An aspartate on a surface loop, close to a pair of valines and a leucine-rich helix, marks the binding site on the target, a pyridoxamine 5'-phosphate oxidase putative domain-containing protein. The binder is a helical minibinder of 94 residues. All structures and binding outcomes here come from computation, not measurement.

Target sequence: MSENLNDPVEELTLETCWELLRGSSLGRIAVSFQGEPEISPVNFIAVGDRLLLRTSQGTKLLKLTINDKVALETDSVGTHIAWSVVVKGTARVIDSQKEIFEADQLPLKPLIPTLKYVWVEITPTEVSGRRFRLAPEPERY

Starting binder: QNPADRVTPSMVAYVIDETRSRVENEGLDAAEVRSLFRQHVLIYERVIDDVVLSDEERRRIKRRLKRFIRWLFERLAALGGVDEEDREFFREVQ

Predicted starting complex, target first:
């Protein structure tokens, strides 16, 4: 735990990480297939202790059936403060009619407006975050 | 979508072969086989047609996925796990 208030980088508590996740809708999901990493933008929504996202990307869905390990990152850069949150977890395609119906009621803001999508649920195994105090760099001489 | 994101016949064959090997060799229970079956139905039904493919590649991929979905359904049935929702999923592929 950080006790240094002058440190330009602060480790976030789990509670703060989840507050930031619940207030966010745009991130990046990283998947891996046969040792090859891929990252792509995604809209997501935090529901309880899980993250849900929609995708119509066939390659991503096929890759997830083989390797369900994922990472999701979201961040914000303001004038004086920046933060990032990383979620590591496992992905599951939502596959029951009840769960699909419930997910379809969520207020997700899709990047691509399509009716041909699949819901993916991320169960976190690790959640971490950092906050950065932004200041001008010292002058060089 | 760019070419790096497309579904290819070789990717589909690899995924099918790996999944079949798991089902045959890892002692999966009915719930695990059901999940695999439903996931592949959802892929077939909702997203496979959005991939940029030639007509020939698309027909090959769809045929392979339909055959594999049938195989998964029959395996699920052999485990005593088929319910009415599973039958509805299977009907969507027929």
């Amino acid at each position: 735990m950080s006790e240094n208030l002058n440190d330009p980088v602060e480790e976030l508590t789990l509670e703060t990480c989840w507050e930031l996740l619940r207030g966010s809708s745009l991130g990046r999901i990283a998947v891996s297939f046969q040792g090859e990493p891929e990252i792509s933008p995604v809209n997501f929504i935090a529901v309880g202790d899980r993250l849900l996202l929609r995708t119509s990307q066939g390659t991503k869905l096929l890759k997830l059936t083989i390797n369900d390990k994922v990472a999701l990152e979201t961040d914000s850069v303001g004038t004086h403060i920046a933060w990032s949150v990383v979620v590591k977890g496992t992905a599951r395609v939502i596959d029951s009619q009840k769960e699909i119906f419930e997910a379809d009621q969520l207020p997700l803001k899709p990047l691509i407006p399509t009716l041909k999508y699949v819901w993916v649920e991320i169960t976190p195994t690790e959640v971490s975050g950092r906050r950065f105090r932004l200041a001008p760099e010292p002058e060089r001489y | 979508q760019n070419p790096a994101d497309r579904v290819t016949p070789s990717m589909v064959a690899y995924v099918i072969d790996e999944t079949r090997s798991r089902v045959e060799n890892e002692g999966l229970d009915a719930a695990e086989v059901r999940s695999l079956f439903r996931q592949h139905v959802l892929i077939y039904e909702r997203v496979i047609d959005d991939v940029v493919l030639s007509d020939e590649e698309r027909r090959r991929i769809k045929r392979r996925l339909k055959r594999f979905i049938r195989w998964l359904f029959e395996r699920l049935a052999a485990l005593g796990g088929v319910d009415e929702e599973d039958r509805e999923f299977f009907r969507e592929v027929q």

In the starting model, the binder's helix 1 lies against target Phe33, Leu62 and Ile66. Helix 2 runs past the aspartate, Asp95, toward target Leu61 and Val118, and helix 4 reaches target Gln97. Each mutant is made from the running best, initially this design, and compared with it.

E85Y, in helix 4, is computed to be unfavorable. The glutamate rests against target Ser96 and Gln97 and hydrogen-bonds to the Gln97 backbone. Tyrosine only leans on Gln97, so the missing bond is a likely cost.

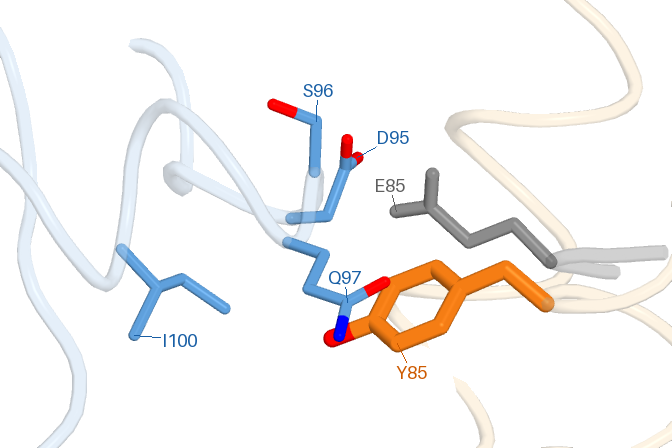
E85Y beside target Ser96 and Gln97, with the old side chain gray, the new one orange and target residues blue. Only one of the repeated predictions is pictured each time, with dashes for its possible hydrogen bonds; only those that persist from model to model count as bonds in the text.

R22M, in helix 1, also comes out as unfavorable. Arginine grazes target Thr65, whereas methionine finds no lasting partner. Contacts elsewhere are both gained and lost, leaving the cause unclear.

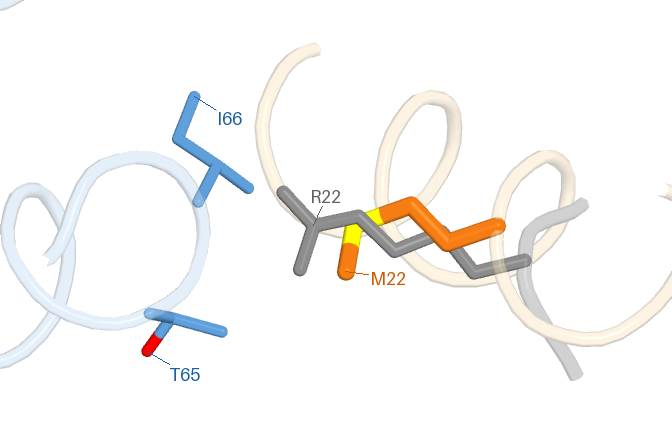
R22M with target Thr65 and Ile66.

For L42F, in helix 2, the computed effect is strongly unfavorable. Leucine touches target Asp95, while phenylalanine lies on Val93 and Val118. That pairing looks suitable, but binder Arg38 loses Asp95 and binder Gln39 loses Val93, suggesting that the ring displaces its neighbors.

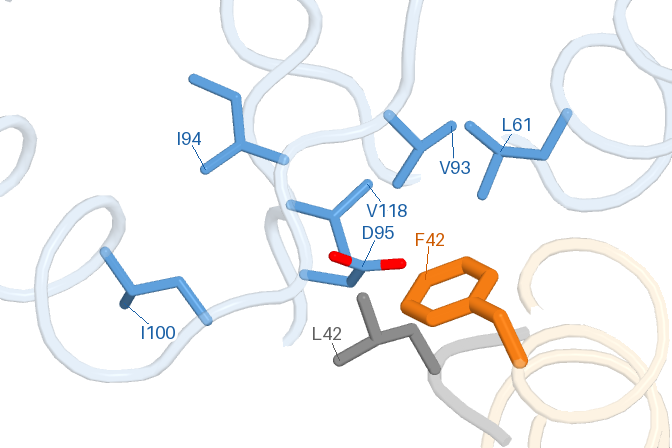
L42F among target Val93, Asp95 and Val118.

D50M, in the loop after helix 2, is computed to be unfavorable. Methionine turns a marginal contact with target Ser56 into a steady one, but binder Val47 loses Ser56 and binder Leu42 leaves target Asp95, apparently a poor trade.

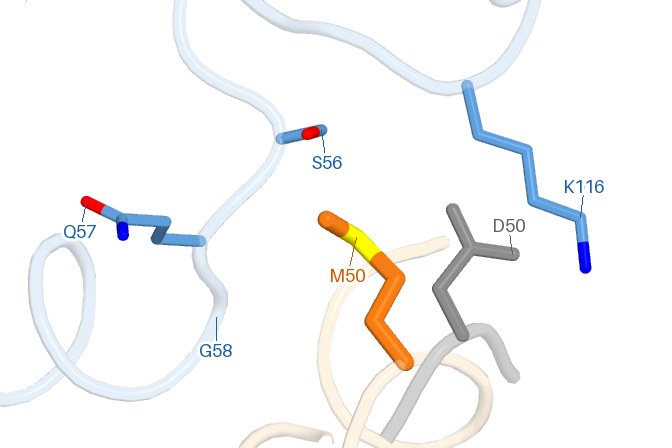
D50M near target Ser56 and Lys116.

The helix 2 replacement R38Y is strongly unfavorable in the model. Tyrosine still lies against target Asp95 but lacks arginine's hydrogen bond to its backbone. A flexible, positively charged donor probably suits this acidic spot better.

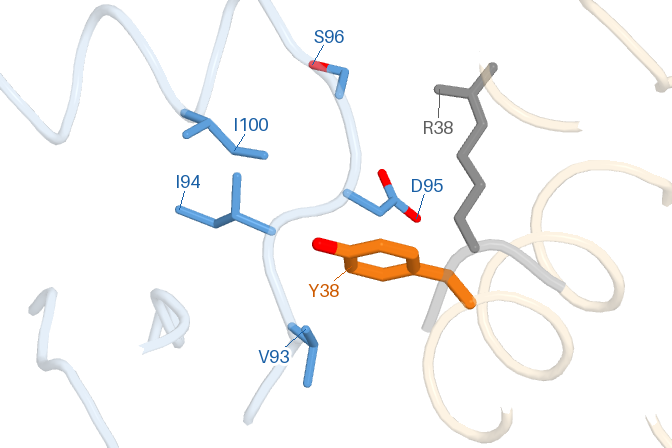
R38Y beside target Ile94, Asp95 and Ser96.

S35H, a turn earlier in helix 2, is computed to be favorable. Histidine hydrogen-bonds to target Asp95 as serine does, and also reaches Arg92 and Val93, while binder Gln39 gains a bond to target Thr65. The extra reach may explain the gain, and this mutant becomes the running best.

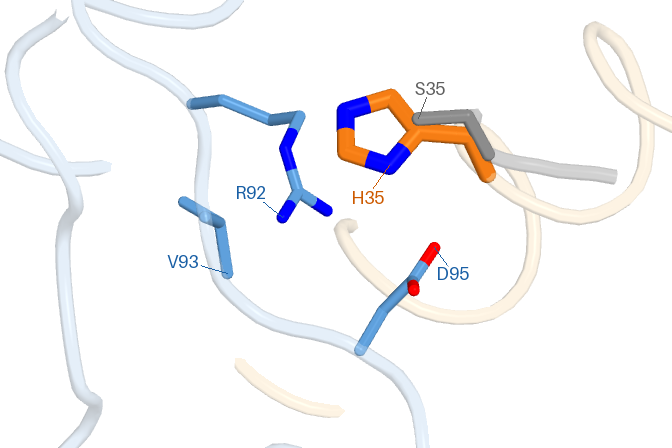
S35H with target Arg92, Val93 and Asp95.

Together, D50V/E85D are computed to be strongly unfavorable. Loop position 50 stays at the fringe of the interface. At 85, aspartate keeps the charge but is one carbon shorter, and loses both the close fit against target Ser96 and Gln97 and the backbone bond. Lost reach is plausible, though neither replacement is tested alone.

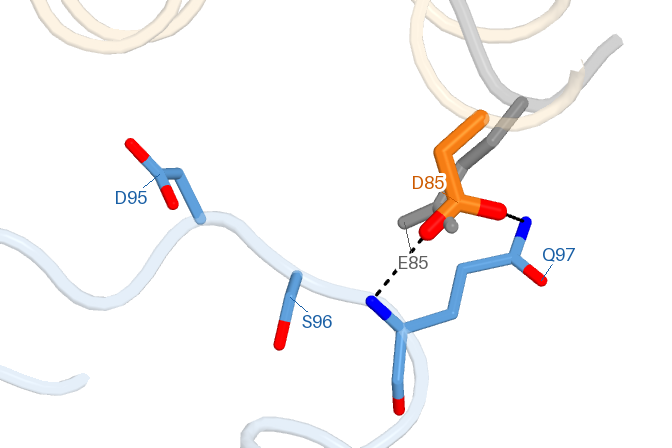
E85D near target Ser96 and Gln97.

The pair H40F/V52S gives a favorable prediction and is carried forward. In helix 2, phenylalanine settles on target Thr65, which histidine only brushes, while loop position 52 has no steady contact before or after. A ring covering threonine's methyl group could help, but the credit belongs to the pair.

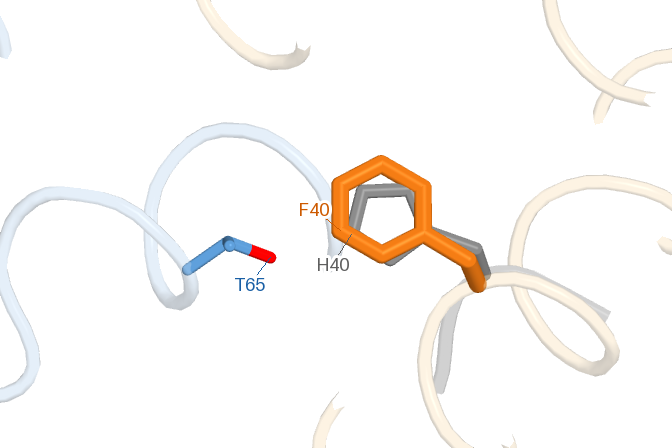
H40F beside target Thr65.

E85H is computed to be unfavorable. Histidine hardly reaches target Gln97, the backbone bond disappears, and binder Glu88 loses its own bond to Gln97. Like tyrosine and aspartate, it seems to lack glutamate's combination of length and hydrogen-bond acceptors.

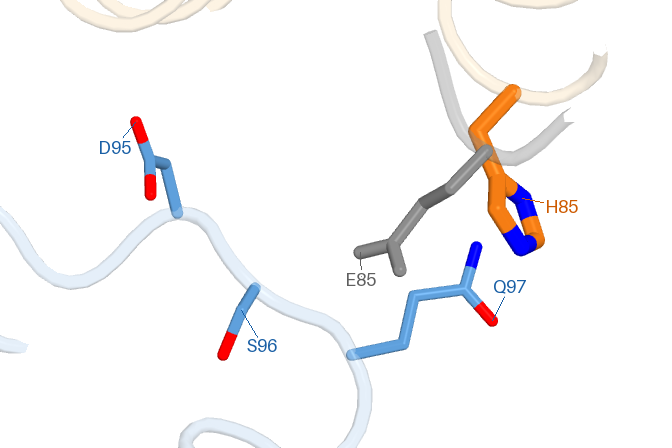
E85H with target Ser96 and Gln97.

With R46L, in helix 2, the computed change is favorable, giving a new running best. Arginine lies only on target Val118, whereas leucine nestles among Ser56, Gly58, Leu61, Lys116, Tyr117 and Val118. A compact nonpolar side chain probably fits this hollow better, and it removes a positive charge near the lysine.

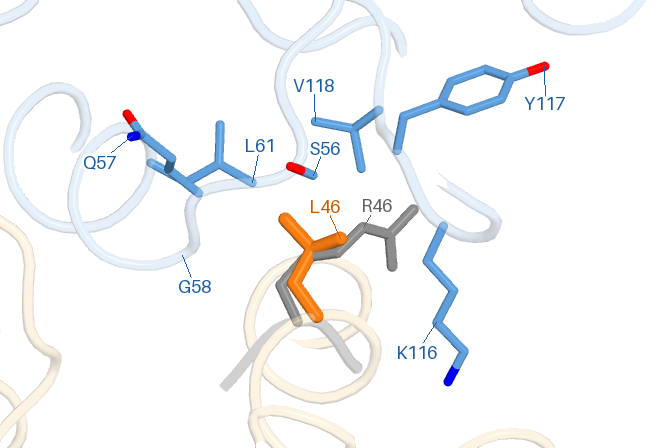
R46L among target Ser56, Gly58, Leu61, Lys116, Tyr117 and Val118.

The reversion H35S is computed to be about neutral, so histidine stays. Serine gives up target Arg92 and Val93 and the bond to Asp95. These losses do not explain the tie, but histidine's earlier advantage may depend on the surrounding sequence.

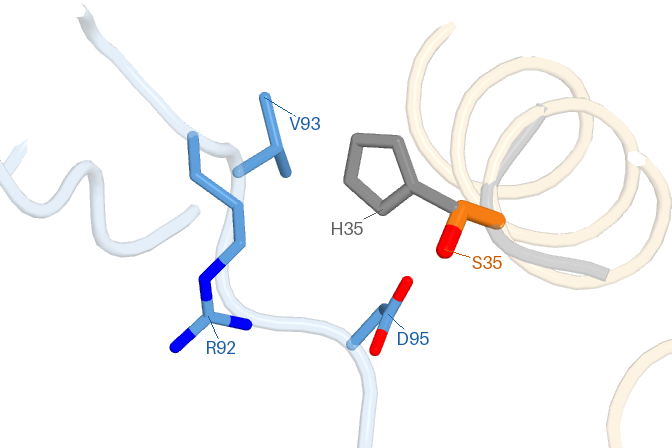
H35S near target Arg92, Val93 and Asp95.

E45R, in helix 2, makes little computed difference and is not kept. A backbone hydrogen bond with target Lys116 gives way to glancing contact with Lys116 and Tyr117. Tolerance of a charge reversal suggests a peripheral side chain.

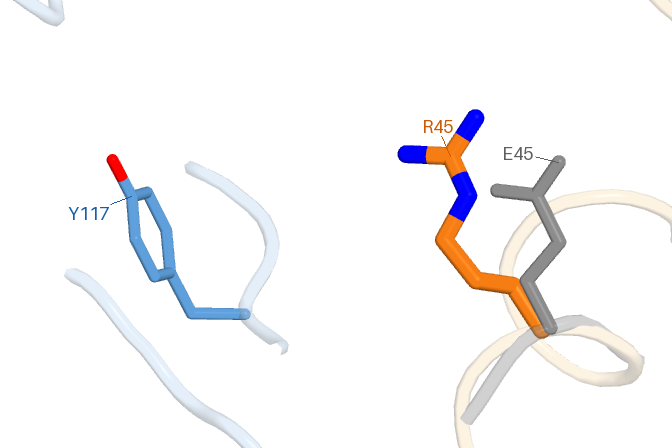
E45R beside target Tyr117.

E18F/H35E is computed to be strongly unfavorable. In helix 1, either residue at 18 touches target Ile66. Glutamate at 35 loses histidine's hold on target Arg92, Val93 and Asp95, and the salt bridge to target Lys116 passes from binder Asp49 to Glu45. Repulsion from Asp95 is a reasonable suspect, though the phenylalanine may contribute.

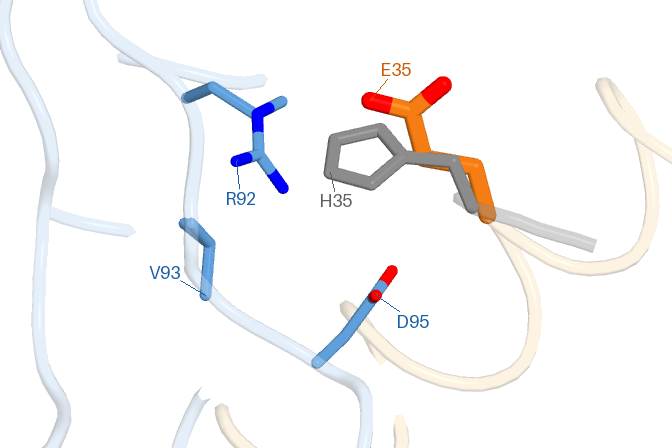
H35E with target Arg92, Val93 and Asp95.

The prediction for T19Y, in helix 1, is strongly unfavorable. Threonine skims target Thr65 and Ile66, while tyrosine presses on both and bonds to the Thr65 backbone. However, binder Val15 loses target Phe33 and Thr65, and binder His35 loses target Val93. The added bulk seems to unseat existing contacts.

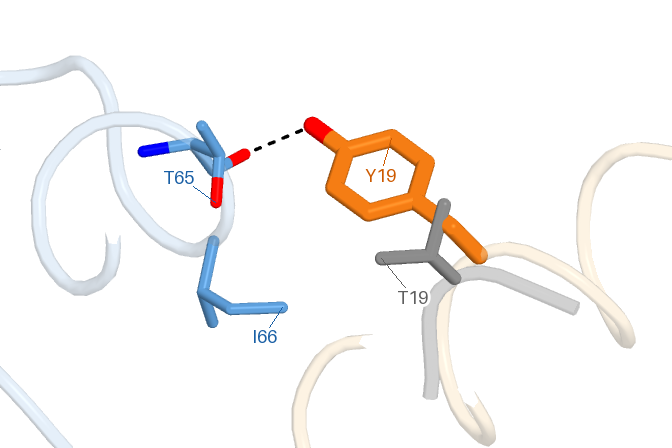
T19Y beside target Thr65 and Ile66.

Q39F, in helix 2, is computed to be unfavorable. Glutamine touches target Val93 and hydrogen-bonds to Thr65 and the Leu61 backbone. Phenylalanine contacts all three, plus Leu64, but can form neither bond. Wider nonpolar contact apparently does not repay the loss of well-placed polar groups.

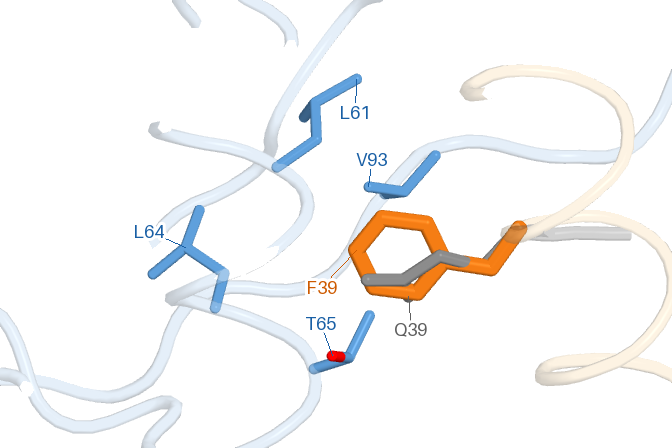
Q39F among target Leu61, Leu64, Thr65 and Val93.

V15L, in helix 1, has a strongly unfavorable computed effect. Valine fits among target Phe33, Leu62, Thr65 and Ile66. Leucine loses Phe33, and binder Gln39 loses its bond to target Leu61. In a snug site, one more carbon and different branching may be enough to shift the binder.

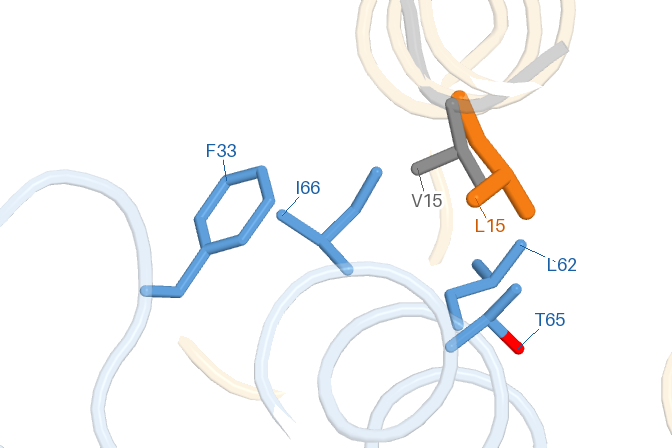
V15L among target Phe33, Leu62, Thr65 and Ile66.

L42M is computed to be roughly neutral, and leucine remains. In the running best, leucine now lies on target Val93 and Val118, and methionine keeps both while adding Asp95. Its flexible chain presumably adapts where the rigid phenylalanine cannot.

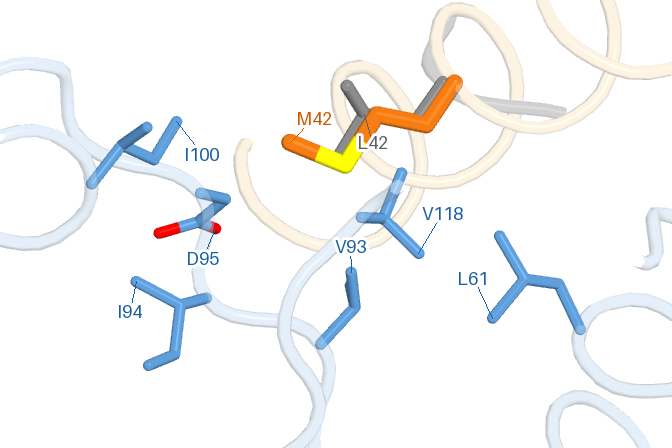
L42M with target Val93, Asp95 and Val118.

D49N/E88L leaves the prediction essentially unchanged and is not adopted. Loop position 49 loses its salt bridge to target Lys116, and position 88 in helix 4 loses its bond to target Gln97. Binder Glu45 takes over the salt bridge, which may compensate.

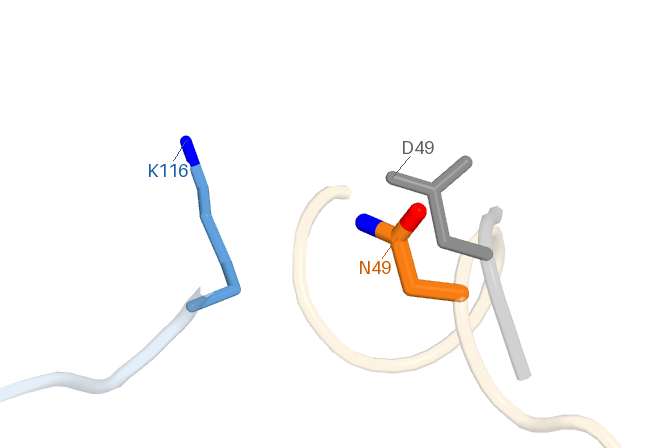
D49N near target Lys116.

R6S/Q39F is computed to be strongly unfavorable. Loop position 6 only grazes target Thr59 with either residue, and phenylalanine at 39 again trades two hydrogen bonds for nonpolar contact. The penalty exceeds that of Q39F alone, implicating R6S in a way the contacts do not explain.

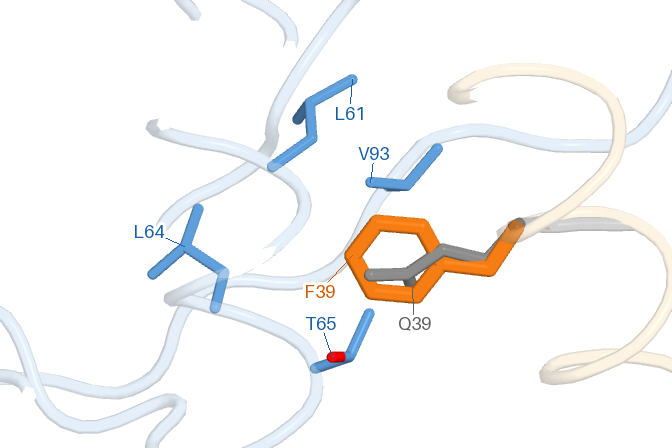
Q39F with target Leu61, Leu64, Thr65 and Val93.

The best design overall carries S35H/H40F/R46L/V52S. It is computed to be far more favorable than the start, and its interface is predicted with confidence.

Final binder: QNPADRVTPSMVAYVIDETRSRVENEGLDAAEVRHLFRQFVLIYELVIDDVSLSDEERRRIKRRLKRFIRWLFERLAALGGVDEEDREFFREVQ

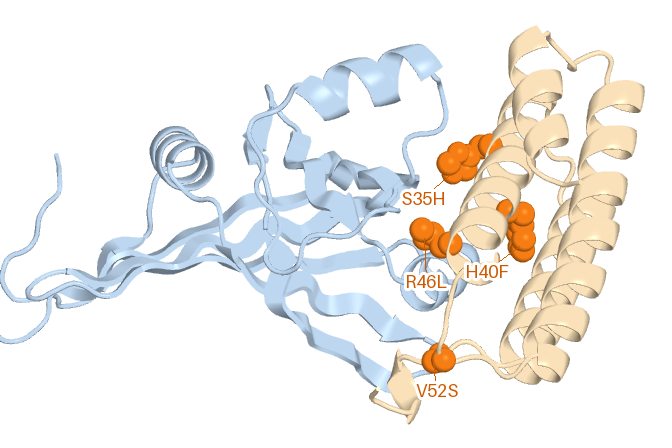
The final complex, with the target pale blue, the binder pale orange and side chains that differ from the start as orange spheres.

Against this target, the predictions favor nonpolar side chains sized to their sites. These are binder Leu46 in the hollow by target Leu61 and Val118, binder Val15 between target Phe33 and Leu62, and leucine or methionine at 42 over target Val93 and Val118. Binder Phe40 on target Thr65 is favored too, at least alongside Ser52.

The favored polar contacts often involve the target's backbone. Binder Arg38 bonds to that of Asp95, Gln39 to that of Leu61, and Glu85 to that of Gln97. Binder His35 suits the surface by target Asp95, although serine does as well in a later design, and binder positions 45, 49 and 88 appear tolerant.

The predictions argue against aromatic rings at binder positions 19, 38, 39, 42 and 85, against leucine at 15 or methionine at 22 or 50, and less certainly against an acid at 35 or a shorter acid at 85. They tend to favor added contact only when it leaves the central hydrogen bonds and the neighbors' fit intact.